Designing a minibinder against a hydrogenase maturation protease

The surface covered by this binder was a patch of β-strands bordered by loops and short stretches of helix, with hydrophobic side chains lying among charged ones. It belongs to a hydrogenase maturation protease from Alphaproteobacteria, and the 76-residue binder met it mainly with its second strand and its helix.

Target sequence: MVLPPVADLMPLDVVVIGCGNPNRSDDGVGPHLIAQMRENGVPEHTRIFDGGTDGMSVMYSARGATHLIIVDARVPEGSPGTIYEVPGEVLEAPPNNSLNLHDFRWDHALYAGRRIYGDAFPKTTSVLLIEAATLELGLGLSDEVSRAARTVECRIRDLIDTWSEA

Starting binder: NSVILVLEIETKKGTPPITVIGSLDDDDPPSVTISLLDSGERFLKRNRKKFGISKKTLKKTKKRLRKEKREVKKQQ

This is the structural model for those sequences.
Amino acid sequence: MVLPPVADLMPLDVVVIGCGNPNRSDDGVGPHLIAQMRENGVPEHTRIFDGGTDGMSVMYSARGATHLIIVDARVPEGSPGTIYEVPGEVLEAPPNNSLNLHDFRWDHALYAGRRIYGDAFPKTTSVLLIEAATLELGLGLSDEVSRAARTVECRIRDLIDTWSEA
Amino acid sequence: NSVILVLEIETKKGTPPITVIGSLDDDDPPSVTISLLDSGERFLKRNRKKFGISKKTLKKTKKRLRKEKREVKKQQ
Repeated sequence: MVLPPVADLMPLDVVVIGCGNPNRSDDGVGPHLIAQMRENGVPEHTRIFDGGTDGMSVMYSARGATHLIIVDARVPEGSPGTIYEVPGEVLEAPPNNSLNLHDFRWDHALYAGRRIYGDAFPKTTSVLLIEAATLELGLGLSDEVSRAARTVECRIRDLIDTWSEA
Repeated sequence: NSVILVLEIETKKGTPPITVIGSLDDDDPPSVTISLLDSGERFLKRNRKKFGISKKTLKKTKKRLRKEKREVKKQQ
């Protein structure tokens, strides 16, 4: 008798982490999304975390989950509110030693989390980046980024629904 | 009234695409769509190596996006 793979027996467990600094205008979109989802109702099989800017803490929260979704801001580049959805499969290479602030904040933490937690790290990951209008000191989101956060929540719920039916 | 514009960019066979999502109002000028296409192109160019996208694939994608931008301008 051949037993099914362990991954096929694991119940769906989705972790959504909203990253960013709410004191930097649109860089607060990740934590904003988490608060937004709490208010609208957290989906079944889903745990949500405000990750702030501490990537190692949030990778610990992802330990043992089947799926990981990271939401973060991206630096302004002329189209505020644009959403970039990057599947984790394309992010398995070691990150560069770049010191540029508009590089992915989470890529070093994601790489480290995979190596530290191994098989306990979620096998399906997705990164959703929202292009900021501004990253200056200040509270609150621009209109474009606030609208994008609502779109991203809908996208996240669609992903979870798809995975629940698989 | 808003429309969600989705640009899907293939990376390699068997891998989910990178997706760029924006919204358009019915009254938005064609320049808004051009800006979304430009944003997708810059995102890929800046992160090509990180995403494992070959220079050949990037050139193909840029050619497709130029064609789409021309079509948008013709339909204003």

All structures and outcomes here are computed predictions of the interface, and none was measured at the bench. Each variant carried one binder mutation and was compared with the working design, the best one up to that point.

1. Ser23→Pro changed a residue in the binder's second strand that had no steady contact with the target. The variant scored below the working design. Proline only grazed target Arg147, and its restricted backbone, lacking an amide hydrogen, probably suited the strand poorly.

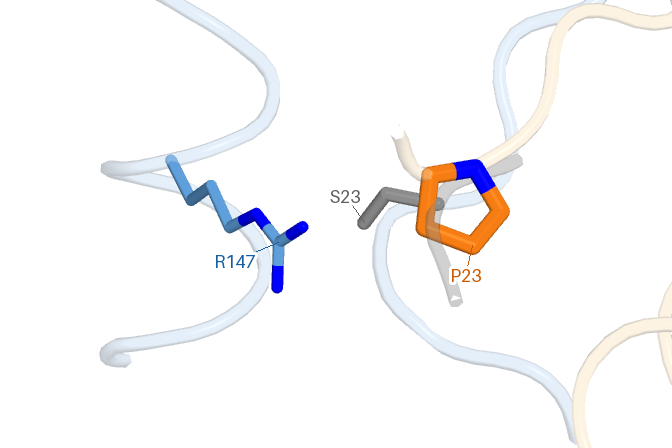
Ser23→Pro near target Arg147, with the old side chain in gray, the new one in orange and target residues in blue. The close-ups each come from a single predicted structure, whose polar contacts are dashed; the discussion ignores those that don't recur across predictions.

2. Ser39→Val replaced a helix residue that hydrogen-bonded to target Ser79. This scored below the working design. Valine rested against target Tyr84 instead, while binder Thr11 lost target Val90 and binder Phe43 lost target Leu129. A bulkier, β-branched side chain may have disturbed the seating of the helix.

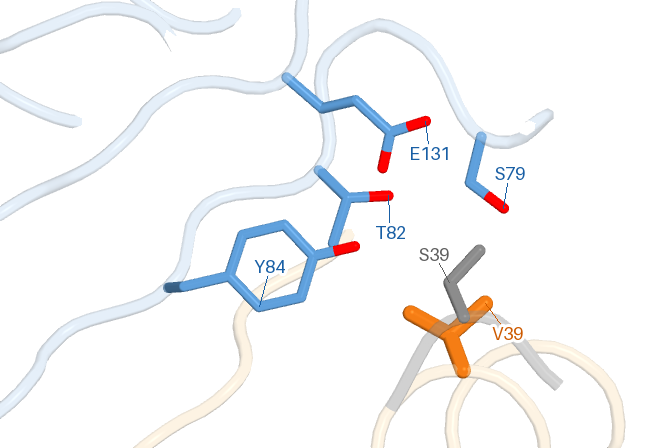
Ser39→Val among target Ser79, Thr82 and Tyr84.

3. Phe43→Leu altered a helix residue lying against target Arg74, Tyr84, Val86 and Leu129. The result fell below the working design. Leucine kept only Tyr84, which binder Ser39 now touched too. The broad aromatic ring apparently filled a space that leucine could not span.

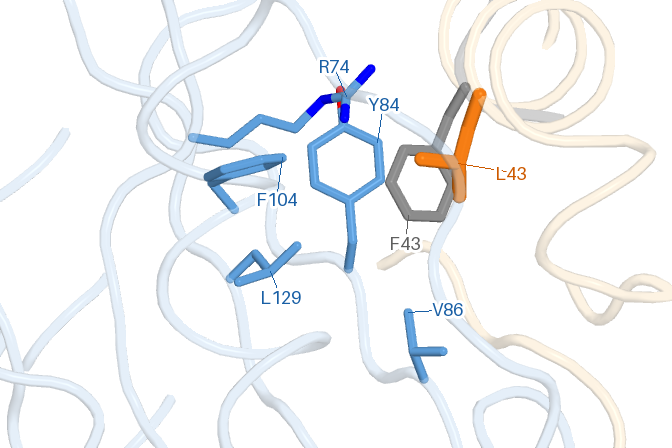
Phe43→Leu with target Arg74, Tyr84, Val86 and Leu129.

4. Ser35→Gln lengthened a helix residue whose backbone hydrogen-bonded to target Ser79. The variant scored level with the working design and was not kept. Glutamine just brushed Ser79, suggesting that the original bond contributed little.

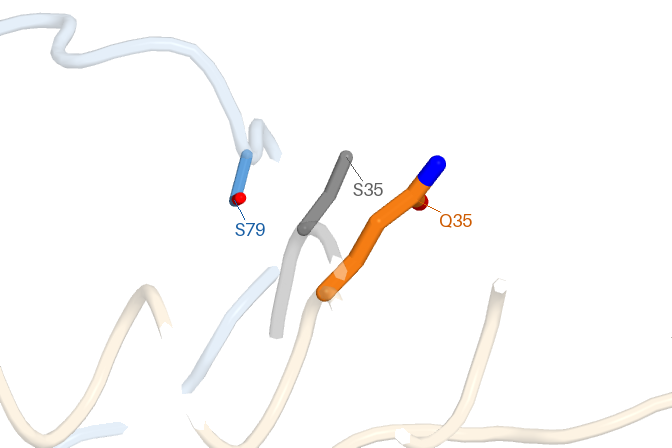
Ser35→Gln beside target Ser79.

5. Gly22→Lys added a side chain at a second-strand position with no regular target contact. It scored above the working design and was carried forward. Lysine lay against target Thr82 and hydrogen-bonded to it. That contact may have helped, as may replacing flexible glycine with a residue better suited to a strand.

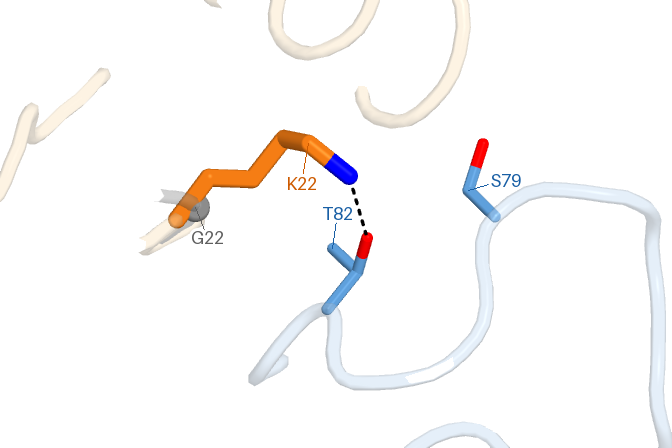
Gly22→Lys near target Ser79 and Thr82.

6. Ile18→Ala shortened a strand residue that, in the working design, only skimmed target Glu85 and Pro87. The variant scored far below that design. Alanine skimmed the same residues, but binder Lys22 lost its hold on target Thr82. The local contacts hardly explain such a drop; isoleucine's hydrophobic bulk may have supported the binder's own fold.

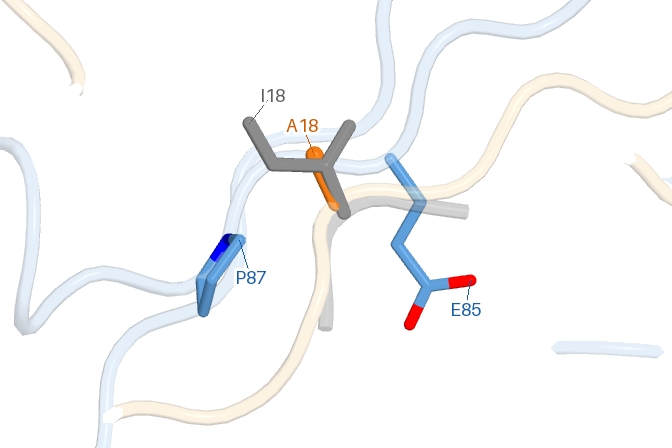
Ile18→Ala next to target Glu85 and Pro87.

7. Pro16→Val changed a residue early in the same strand that sat against target Pro87 and Glu89. This variant scored above the working design and took its place. Valine made only faint contact with Pro87, binder Thr15 left target Glu89, and binder Lys22 left target Thr82. These losses do not explain the gain, though valine's preference for strands might.

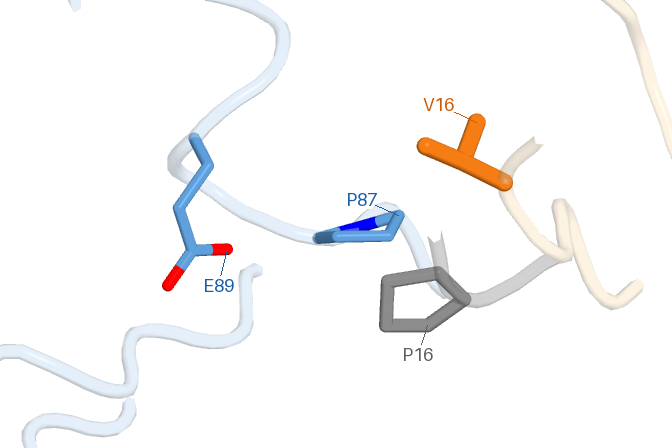
Pro16→Val alongside target Pro87 and Glu89.

8. Thr19→Ile swapped a strand residue whose backbone hydrogen-bonded to that of target Glu85. The outcome was far below the working design. The variant could not be placed on the target with confidence, so its contacts are unknown. Isoleucine could in principle make the same backbone bond, which hints that threonine's smaller size or hydroxyl mattered.

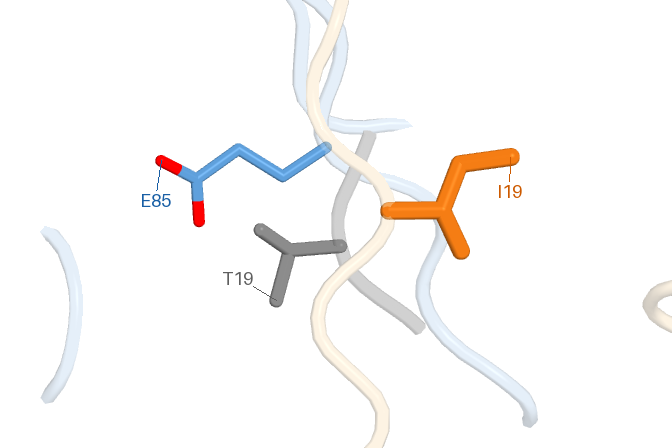
Thr19→Ile near target Glu85, with the variant laid onto the earlier design's pose.

9. Leu36→Tyr enlarged a helix residue that by now lightly touched target Thr82. It scored below the working design. Tyrosine pressed against Thr82, and binder Ser39 and Arg42 gained polar contacts with target Glu77. However, binder Thr11 lost target Val90, binder Asp25 stopped packing against target Arg147, and binder Ser35 lost its bond to target Ser79. The larger ring may have nudged the binder out of position.

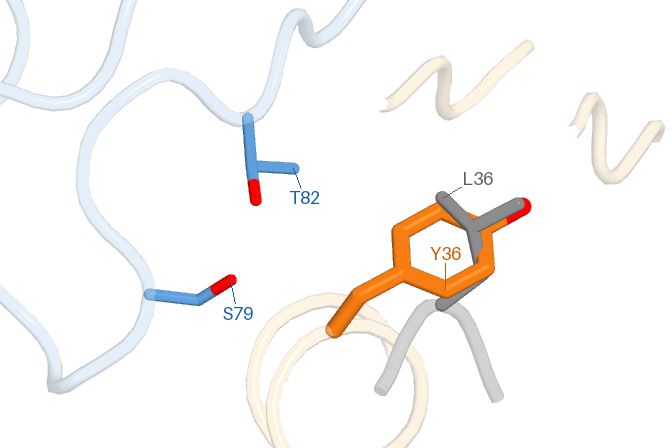
Leu36→Tyr by target Ser79 and Thr82.

10. Ile18→Thr put a smaller, polar side chain where isoleucine was now grazing target Glu85 and Val86. The variant landed far below the working design. Threonine nestled against Val86, while binder Thr11 lost target Val90. Taken with the alanine result, this suggests that the position needed a large hydrophobic residue and that β-branching alone was insufficient.

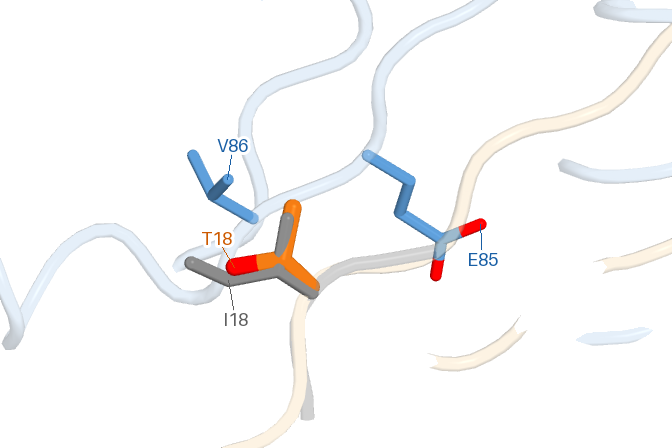
Ile18→Thr with target Glu85 and Val86.

11. Arg46→Lys changed a helix residue that formed salt bridges with target Glu77 and Asp103 while sitting near the like charge of target Arg74. The two designs scored about the same, so arginine stayed. Lysine lay against Glu77 and kept that salt bridge alone. Losing Asp103 may have been offset by less repulsion from Arg74.

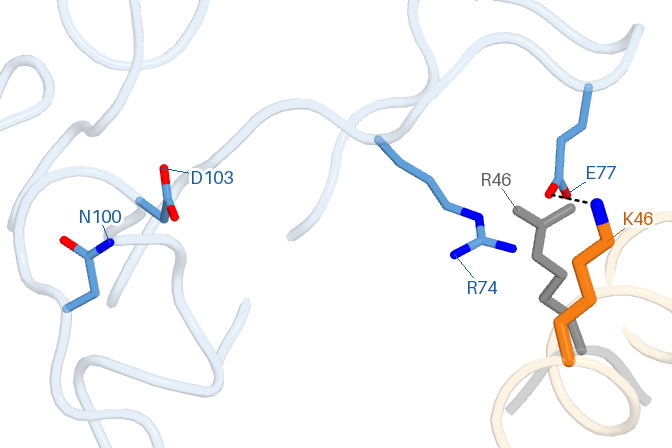
Arg46→Lys among target Arg74, Glu77 and Asp103.

12. Pro17→Gln replaced a strand residue in glancing contact with target Glu85 and Pro87. This scored far below the working design, and no reliable binding position emerged. Proline's sparse contacts offer no explanation, but its rigid ring may have held this part of the binder in shape.

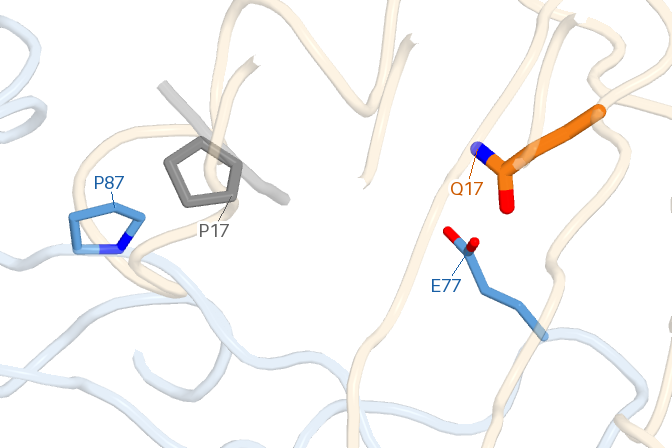
Pro17→Gln with target Glu77 and Pro87, the variant laid onto the earlier design's pose.

13. Ser39→Ala removed the hydroxyl from a residue that bonded to target Ser79 and now also leaned on target Tyr84. The variant scored on a par with the working design, which was retained. Alanine kept the Tyr84 contact, and binder Lys22 traded a hydrogen bond with target Ser79 for packing against target Thr82. Serine's bond thus seemed dispensable, pointing to size or shape as valine's earlier problem.

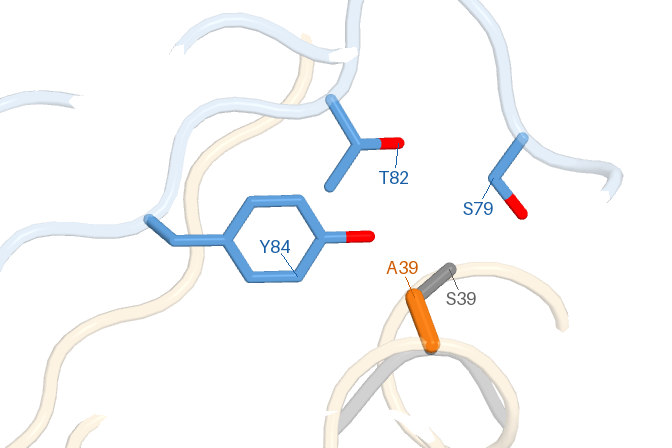
Ser39→Ala amid target Ser79, Thr82 and Tyr84.

14. Ile4→Met changed a residue in the binder's first strand with no consistent target contact. The outcome was essentially unchanged, and isoleucine remained. Methionine reached target Arg155, and binder Arg42 gained a hydrogen bond to target Ser79 as binder Lys22 and Ser35 lost theirs. These changes may have balanced out, or simply mattered little.

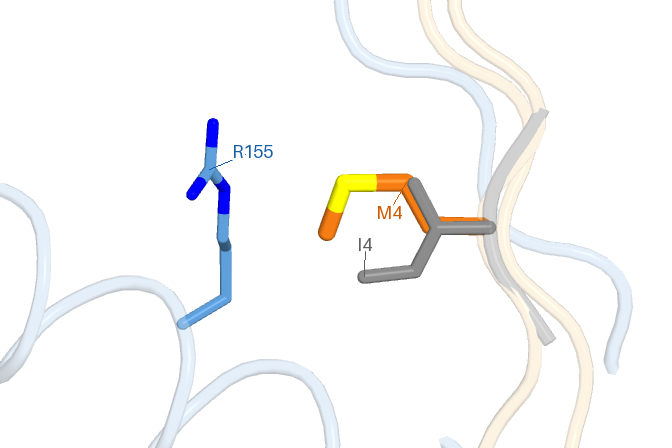
Ile4→Met near target Arg155.

15. Asp25→Ala neutralized a loop residue that lay against target Arg147 and formed a salt bridge with it. The variant scored roughly level with the working design and was not adopted. Alanine still touched Arg147, and binder Arg42 gained a salt bridge with target Glu77. The lost charge pair was probably either minor or compensated.

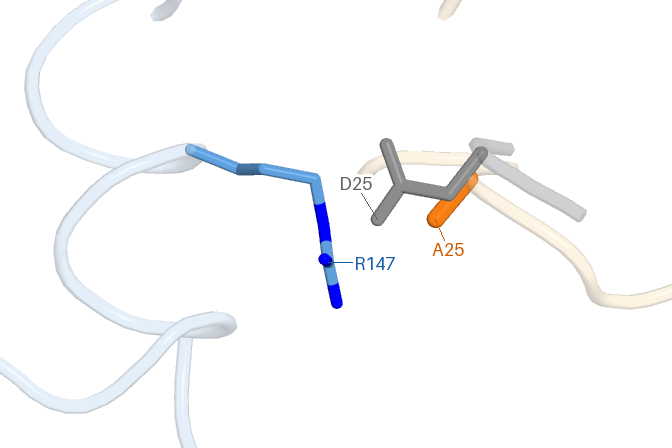
Asp25→Ala beside target Arg147.

The best design overall was variant 7, carrying Gly22→Lys and Pro16→Val. It scored far above the starting binder, and its predicted interface was confident. In that model, binder Lys22 hydrogen-bonded to target Ser79, and binder Lys13 formed a salt bridge with target Glu92.

Final binder: NSVILVLEIETKKGTVPITVIKSLDDDDPPSVTISLLDSGERFLKRNRKKFGISKKTLKKTKKRLRKEKREVKKQQ

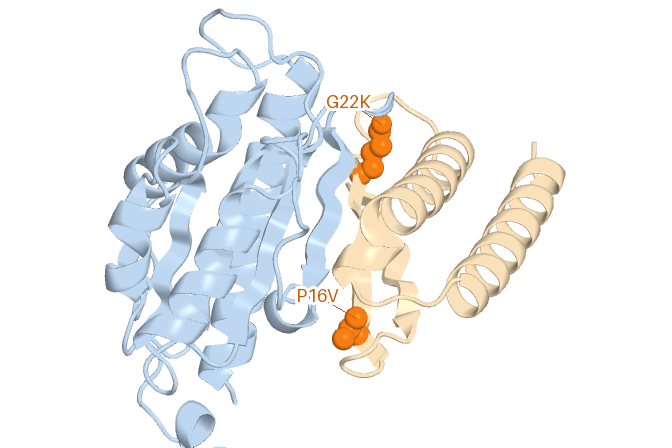
The whole final complex, with the target in pale blue, the binder in pale orange and the side chains that differ from the start as orange spheres.

The predictions favored a binder that paired a strand with the target's own, with the backbones of binder Thr19 and Ile21 bonded to target Glu85 and Ile83, and binder Val20 against target Tyr84. Along that strand they preferred valine at 16, proline at 17, a large hydrophobic residue at 18, threonine at 19 and lysine at 22. Changes at 17 to 19 were the costliest, even where side chains scarcely met the target.

On the binder's helix, they favored aromatic Phe43 over target Arg74, Tyr84, Val86 and Leu129, and a small residue at 39. Binder Phe51 also covered target Val86 and Val90, though it was never varied. Either arginine or lysine served at 46, opposite target Glu77, and binder positions 4, 25 and 35 tolerated the substitutions tried. The changes to avoid, by these predictions, were shrinking Phe43 or Ile18, adding bulk at 19, 36 or 39, replacing Pro17 with glutamine, and putting proline at 23.